# Nanobody recognition of a Streptomyces putative endonuclease domain

The target is a putative restriction endonuclease domain-containing protein from an unclassified Streptomyces. Its site comprises Thr12 and the adjoining helical residues Val13, Ala14 and Leu17, a loop from Leu75 to Gly79, and a second loop from Asp95 to Asp101. The binder is a 113-residue nanobody, numbered sequentially along its chain. All structures and binding effects here are model predictions, and experiments might show otherwise.

Target sequence: MSVAMDHTGPWTVADVLALPEDRTVRHELLGESLVVSPAPRVRHQRASLRLATLLAAAAVEAKASVEVLEAVNVLIPSGLCVPDIVVVDVAPTDDDPVALDADVVHLAVEVVSPGNSAIDRKVKPLLYAEAAIPHFWRLELVF

Starting nanobody: QVQLVESGGGLVQPGRSLRLSCAASGYSIRMQYMAWYRQAPGKQRELVASIISKWHIDYADSVKGRFTISRDNGKNTVYLQMNSLKPEDTAVYYCNVGFPDYWGQGTQVTVSS

In silico complex, binder last:
Amino acid sequence: MSVAMDHTGPWTVADVLALPEDRTVRHELLGESLVVSPAPRVRHQRASLRLATLLAAAAVEAKASVEVLEAVNVLIPSGLCVPDIVVVDVAPTDDDPVALDADVVHLAVEVVSPGNSAIDRKVKPLLYAEAAIPHFWRLELVF
Amino acid sequence: QVQLVESGGGLVQPGRSLRLSCAASGYSIRMQYMAWYRQAPGKQRELVASIISKWHIDYADSVKGRFTISRDNGKNTVYLQMNSLKPEDTAVYYCNVGFPDYWGQGTQVTVSS
């Protein structure tokens, strides 16, 4: 049932990618620790979709060769993150990879509620900077 | 159509080196999970090395420090550099893509004095 609960030893990216699909959670590897997050709520998803739509429109207007994607795996030095939104180079996505290298990511976005954990506010900016992702946005939800 | 073709195997004396190559066609290896496995007669196939990124490379304990996995995206090829070969490294070596699962036909490596 829960492969994550039966795992022993340090988690690797390969271990996380081999986990059975579960649409009710997200799996991230931050260092050696598996982080399991529940599916986002409506306000989160509304904000995420609206911002992704604006970014996609801006990319078209700028004639940029980028793609805006939601919730894809991004490989980082310390593991694997799943940003709410990424803006990436188009060409690598044509191969339908299971995860993207950080070096094709121009922007990572996290959508954060006031009560959310320190991971999104404190840890992820450092991880994305370590991966040399040039831009990180944190969209803070109010109410 | 995906094909993985291994090459570089052979018969060598202990302590020598070989470099295995796995050329992929019909499939881009960039940002994919690639692995080398080996199978000795009468034994189960075992993971030797895997690579998904420059940061995420794994080795079996028995080969750490002797073997190096790498890839050349421009040639669409994965390599296994095998140094300080021992008789216990004798096996058929297979190239593998993990997602979805594709296998090469294998290349024989024999290390004997």

## CDR1 and the target's 95–101 loop

Following S28G/R30Y/M31N/Q32N in the first round, predicted binding is enhanced, and this variant becomes the running best. Binder Met31 packed against target Pro92, Pro97, Leu100 and Asp101. Asn31 instead hydrogen-bonds to the Ala99 backbone and to Asp101, and pairs main chain to main chain with Val98. Binder Asn32 keeps the Pro97 contact and adds a bond to the Val98 backbone.

Gly28 gives up the serine's bond to target Asp95, and Tyr30, like the arginine before it, only grazes the target. Elsewhere, binder Ile52 reaches target Ala14 and binder Lys54 forms a salt bridge with target Asp103. Short amides plausibly suit the loop's exposed backbone, although no single mutation can take the credit.

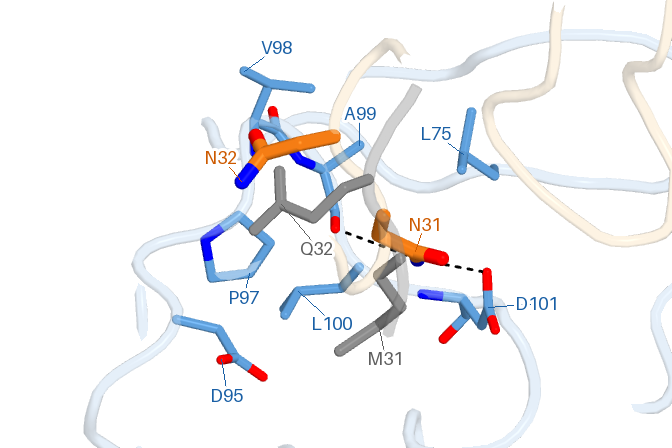
M31N and Q32N near target Pro97, Val98, Ala99 and Asp101, with old side chains in gray, new ones in orange and target residues in blue. These views use one predicted model apiece and draw its polar contacts as dashes; some don't hold up in repeat predictions, and the text doesn't count them.

## The helix and the target's 75–79 loop

According to the structural model, F99W leaves binding essentially unaffected, so the running best stands. Both phenylalanine and tryptophan at this CDR3 position rest on target Leu17 and Ala18. The larger ring finds no new partner, which suggests that extra aromatic surface has little to offer here.

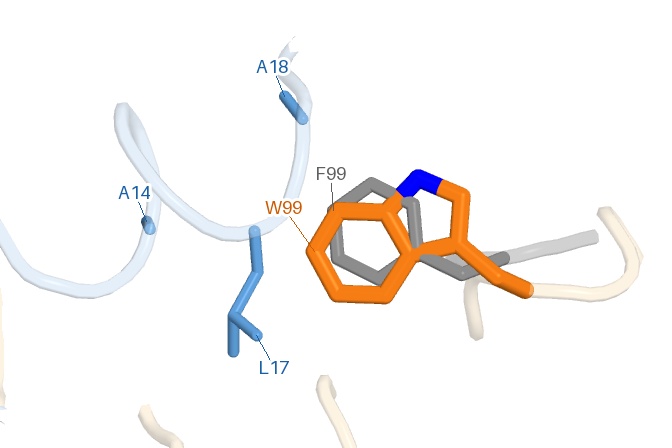
F99W beside target Ala14, Leu17 and Ala18.

The next round examines G28R/N32R/Y33L/H56Y, which is predicted to reduce binding sharply and is not kept. The variant has no reliable placement on the target, so only the former contacts can be read. In CDR2, His56 lay against target Val13, Leu75 and Gly79 and hydrogen-bonded to the Ile76 and Gly79 backbone, an arrangement that tyrosine may be unable to copy. The binder also loses the Asn32 amide, and the effects of the mutations cannot be separated.

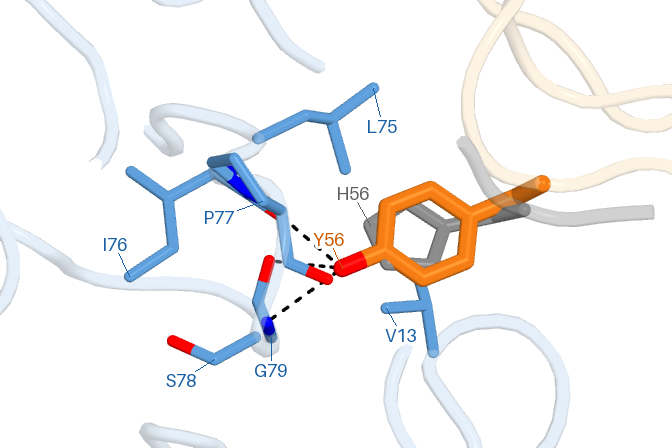
H56Y beside target Val13, Leu75, Ile76 and Gly79.

The Y33L/W55I/F99I variant is expected to bind more strongly than the running best, and replaces it. Three aromatic side chains become smaller aliphatic ones. Binder Leu33 still packs on target Ala14, and Ile99 keeps target Leu17 but releases Ala18. Binder Trp55 covered target Leu75, Ile76, Pro77 and Ala102, whereas Ile55 only brushes Ile76 and Pro77. The binder's Ile52 contact with Ala14 and its Lys54 salt bridge also disappear. These losses do not explain the gain, but they suggest that the rings are dispensable.

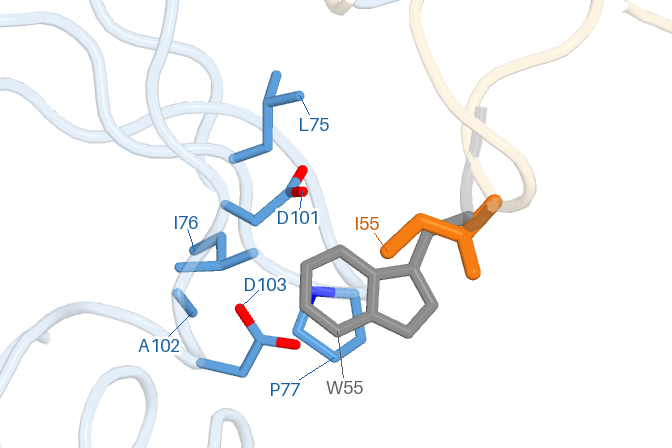
W55I beside target Leu75, Ile76, Pro77 and Ala102.

In the presence of S50D, modelled binding appears unaffected, and Ser50 is retained. Serine and aspartate alike make only glancing contact with target Ala14, so this CDR2 position seems peripheral enough to tolerate a charge.

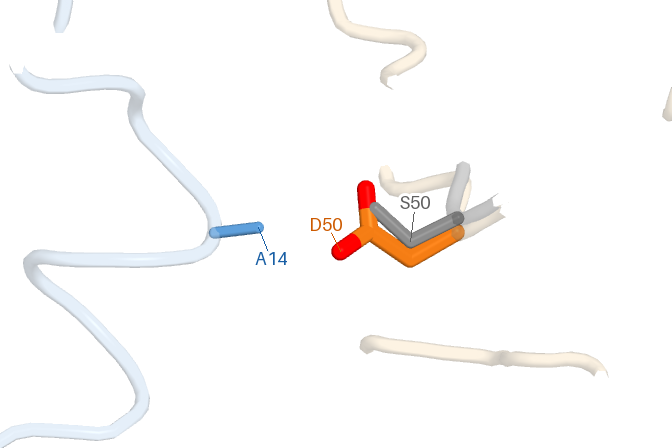
S50D near target Ala14.

## Binder positions 30 and 31

With N31Y, the binder is predicted to engage the target far less readily, and the mutation is dropped. No dependable complex emerges. Asn31 was bonded to target Val98, Ala99 and Asp101, and this single mutation isolates the position's importance. A rigid ring probably cannot fit where the small amide, or the original flexible methionine, could, and may disrupt the main-chain pairing too.

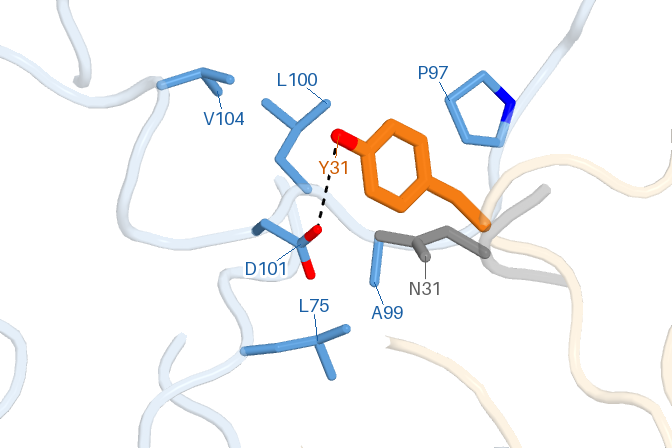
N31Y among target Pro97, Ala99, Leu100 and Asp101.

Following Y30K, computed binding is reduced, and the tyrosine stays. In the current running best, binder Tyr30 packs on target Pro97 and hydrogen-bonds to target Asp101. Lysine barely reaches either, and new packing between binder Ile55 and target Pro77 does not compensate. Although the loop is acidic, a ring against the proline with a hydroxyl for the aspartate appears to serve better than a mobile positive charge.

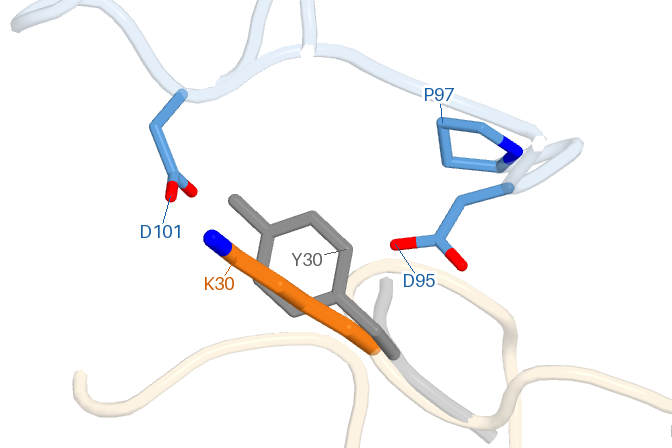
Y30K near target Asp95, Pro97 and Asp101.

According to the model, Y30R/S53R/I99L/D101E greatly decreases binding, and the variant is set aside without a credible docked structure. It removes the Tyr30 contacts and puts a long arginine where binder Ser53 just reached target Leu75 and Asp101, which may crowd the interface. I99L alters the side chain against target Leu17, while the binder's own Asp101, in CDR3, had no steady contact. The responsible mutation is unknown.

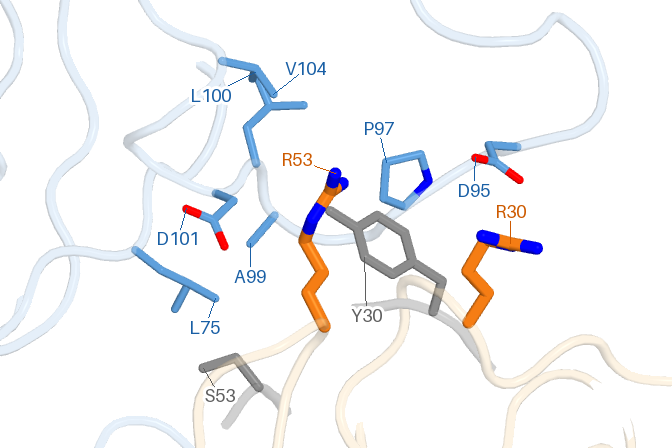
Y30R and S53R near target Leu75, Pro97 and Asp101.

## Contacts with target Thr12 and Ala14

The following round considers Y30D/L33F/D58E/D101G, for which the prediction is a large loss of binding. Its position on the target is uncertain, and it is discarded. Binder Asp30 would bring a negative charge toward target Asp101, and Glu58 lengthens an aspartate that packed against and hydrogen-bonded to target Thr12. Either could be costly. A ring at binder position 33 is a less obvious cause, since tyrosine was accommodated there earlier.

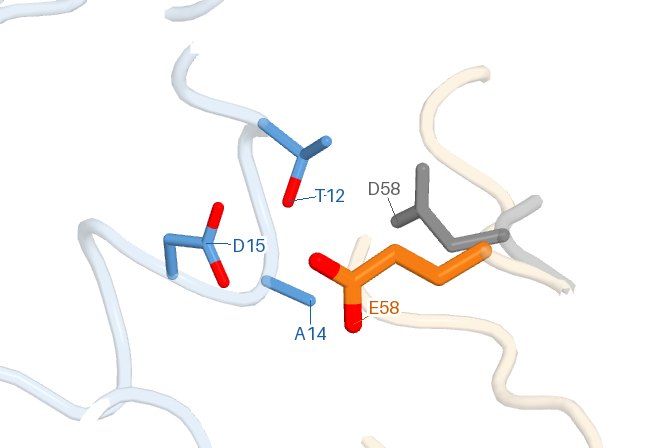
D58E near target Thr12, Ala14 and Asp15, with the variant laid onto the earlier design's pose.

The L33E/D58Y/D101G variant is expected to bind much less strongly than the running best, which remains in place. Again the model cannot settle on a complex. Binder Glu33 would set a carboxylate against the methyl group of target Ala14, and Tyr58 replaces the small partner of Thr12 with a bulky ring. Both seem poor matches, though the added CDR3 flexibility from glycine could also contribute.

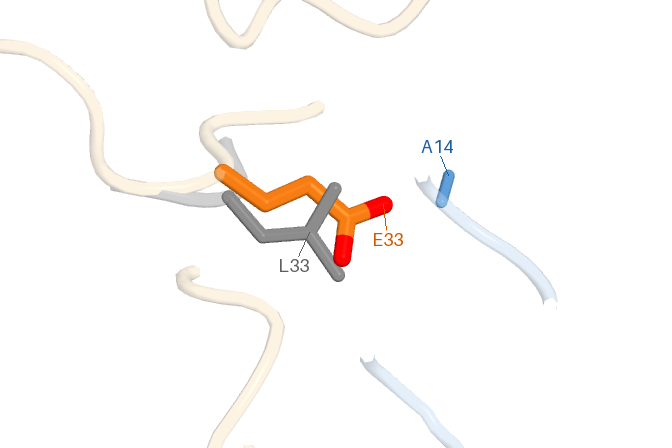
L33E beside target Ala14.

In the presence of N32R/L33I/D58N/I99R, predicted binding appears greatly diminished, with no well-defined binding mode, and nothing is carried forward. Binder Asn32 was bonded to the backbone of target Asp96 and Val98, at a distance arginine would probably overshoot. Both variants containing N32R fare badly, but neither isolates it. Arg99 also brings charge to the hydrophobic target Leu17, while the changes facing Ala14 and Thr12 are more conservative.

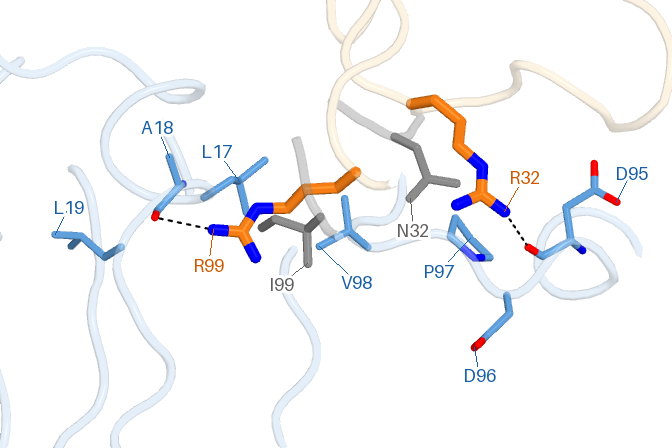
N32R and I99R near target Leu17, Ala18, Asp96, Pro97 and Val98.

With D58N alone, the binder is predicted to engage the target less readily, so Asp58 is kept. Asparagine still packs on target Thr12 but loses the hydrogen bond. Because the two side chains are almost the same size, the likely difference is that a carboxylate better accepts a bond from the threonine hydroxyl.

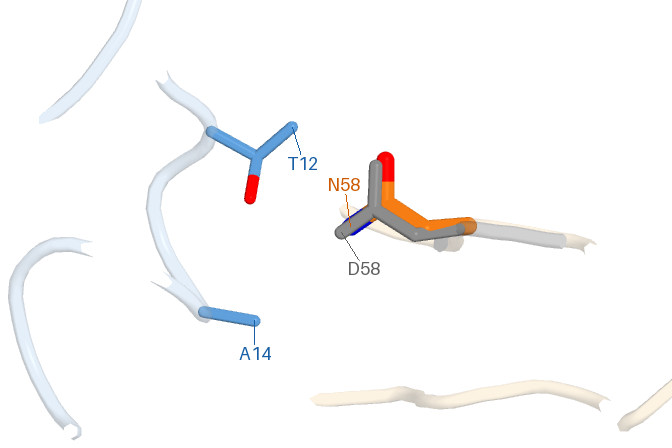
D58N beside target Thr12 and Ala14.

## Around target Leu75 and Asp101

Following S53N, predicted binding is enhanced, and the variant becomes the running best. Binder Ser53 was at the limit of contact with target Leu75 and Asp101. Asn53 packs on the leucine and hydrogen-bonds to the aspartate, joining Tyr30 and Asn31 around it. The modest extra length seems to let this CDR2 residue bridge the two target loops.

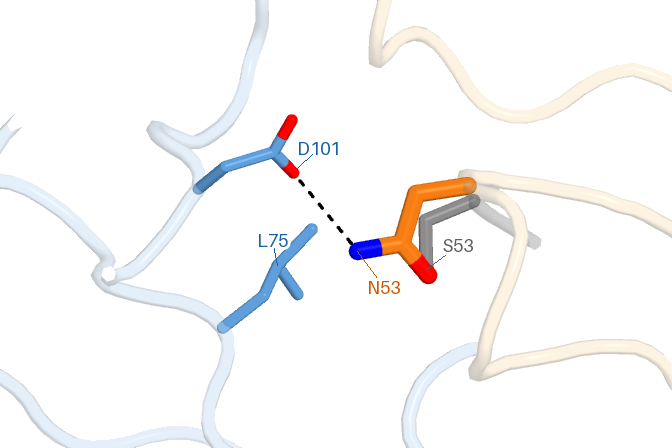
S53N between target Leu75 and Asp101.

According to the model, N31Y/I52L/I55W/D58N decreases binding severely, leaving no trustworthy complex, and it is not adopted. N31Y and D58N were each unfavorable alone, and the former may be enough to account for the result. Little can therefore be inferred about restoring Trp55, or about changing the branching of binder Ile52, which packed on target Val13 and Leu75.

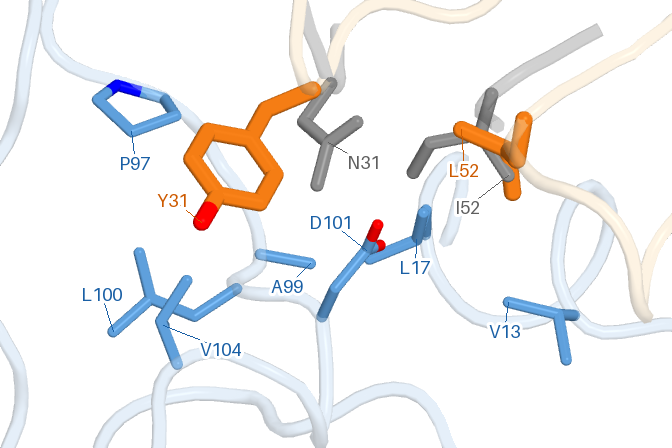
N31Y and I52L near target Val13, Leu17, Pro97, Ala99 and Asp101.

Another round examines Y30H/N31R/N32D, which is predicted to weaken binding markedly and is not retained. No convincing placement is found once all three binder residues holding the 95–101 loop are changed. Histidine shortens the reach of position 30, arginine may be too long for position 31, and the Asp32 carboxylate cannot donate hydrogen bonds to backbone carbonyls. Their separate contributions remain unresolved.

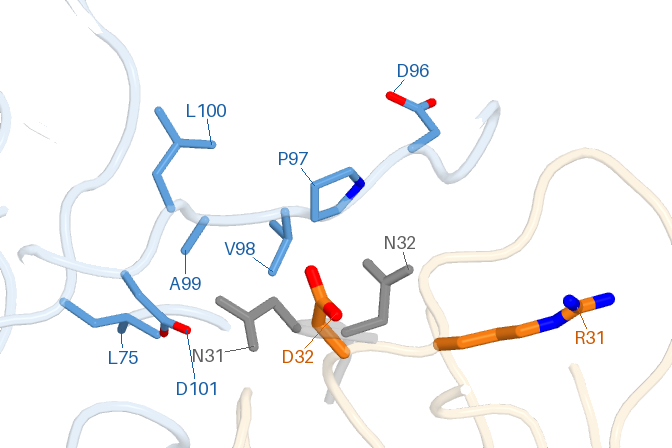
N31R and N32D near target Asp96, Val98, Ala99 and Asp101, with the variant laid onto the earlier design's pose.

## The assembled interface

The best design overall carries S28G/R30Y/M31N/Q32N/Y33L/S53N/W55I/F99I. It is predicted to bind far better than the starting nanobody, although its modelled interface is only moderately certain.

Final nanobody: QVQLVESGGGLVQPGRSLRLSCAASGYGIYNNLMAWYRQAPGKQRELVASIINKIHIDYADSVKGRFTISRDNGKNTVYLQMNSLKPEDTAVYYCNVGIPDYWGQGTQVTVSS

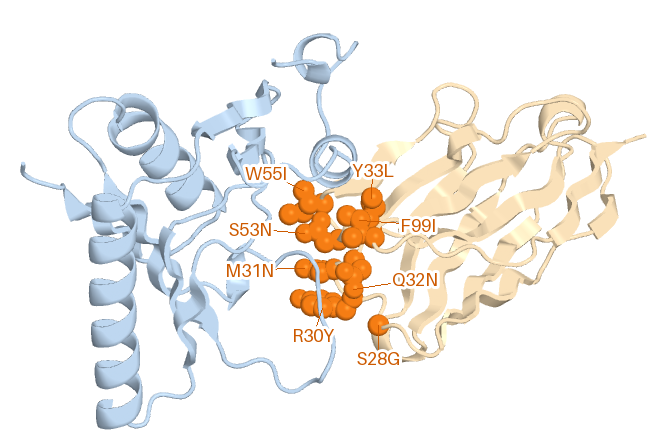
The whole final complex, with the target in pale blue, the binder in pale orange and side chains that differ from the start as orange spheres.

The predictions favor a binder that meets the target's 95–101 loop with neutral hydrogen-bonding side chains. Binder Asn31 and Asn32 engage its backbone, Tyr30 rests on Pro97, and Tyr30, Asn31 and Asn53 converge on target Asp101. Single mutations support the choices at positions 30, 31 and 53.

The rest of the site appears to want moderate hydrophobic packing, with binder Leu33 on target Ala14, Ile52 on Val13 and Leu75, and Ile99 on Leu17. Binder His56 bonds to the backbone of the 75–79 loop in the model, though it is never varied alone. Beside target Thr12, aspartate at position 58 is preferred to asparagine, even though the final model shows only packing there.

The clearest choices to avoid are tyrosine at binder position 31 and lysine at 30. Arginine at 31, 32 or 53 and charges facing the helix from 33 or 99 are also suspect, on the weaker evidence of combined mutations. A larger ring at 99 or an acid at 50 brings no predicted benefit.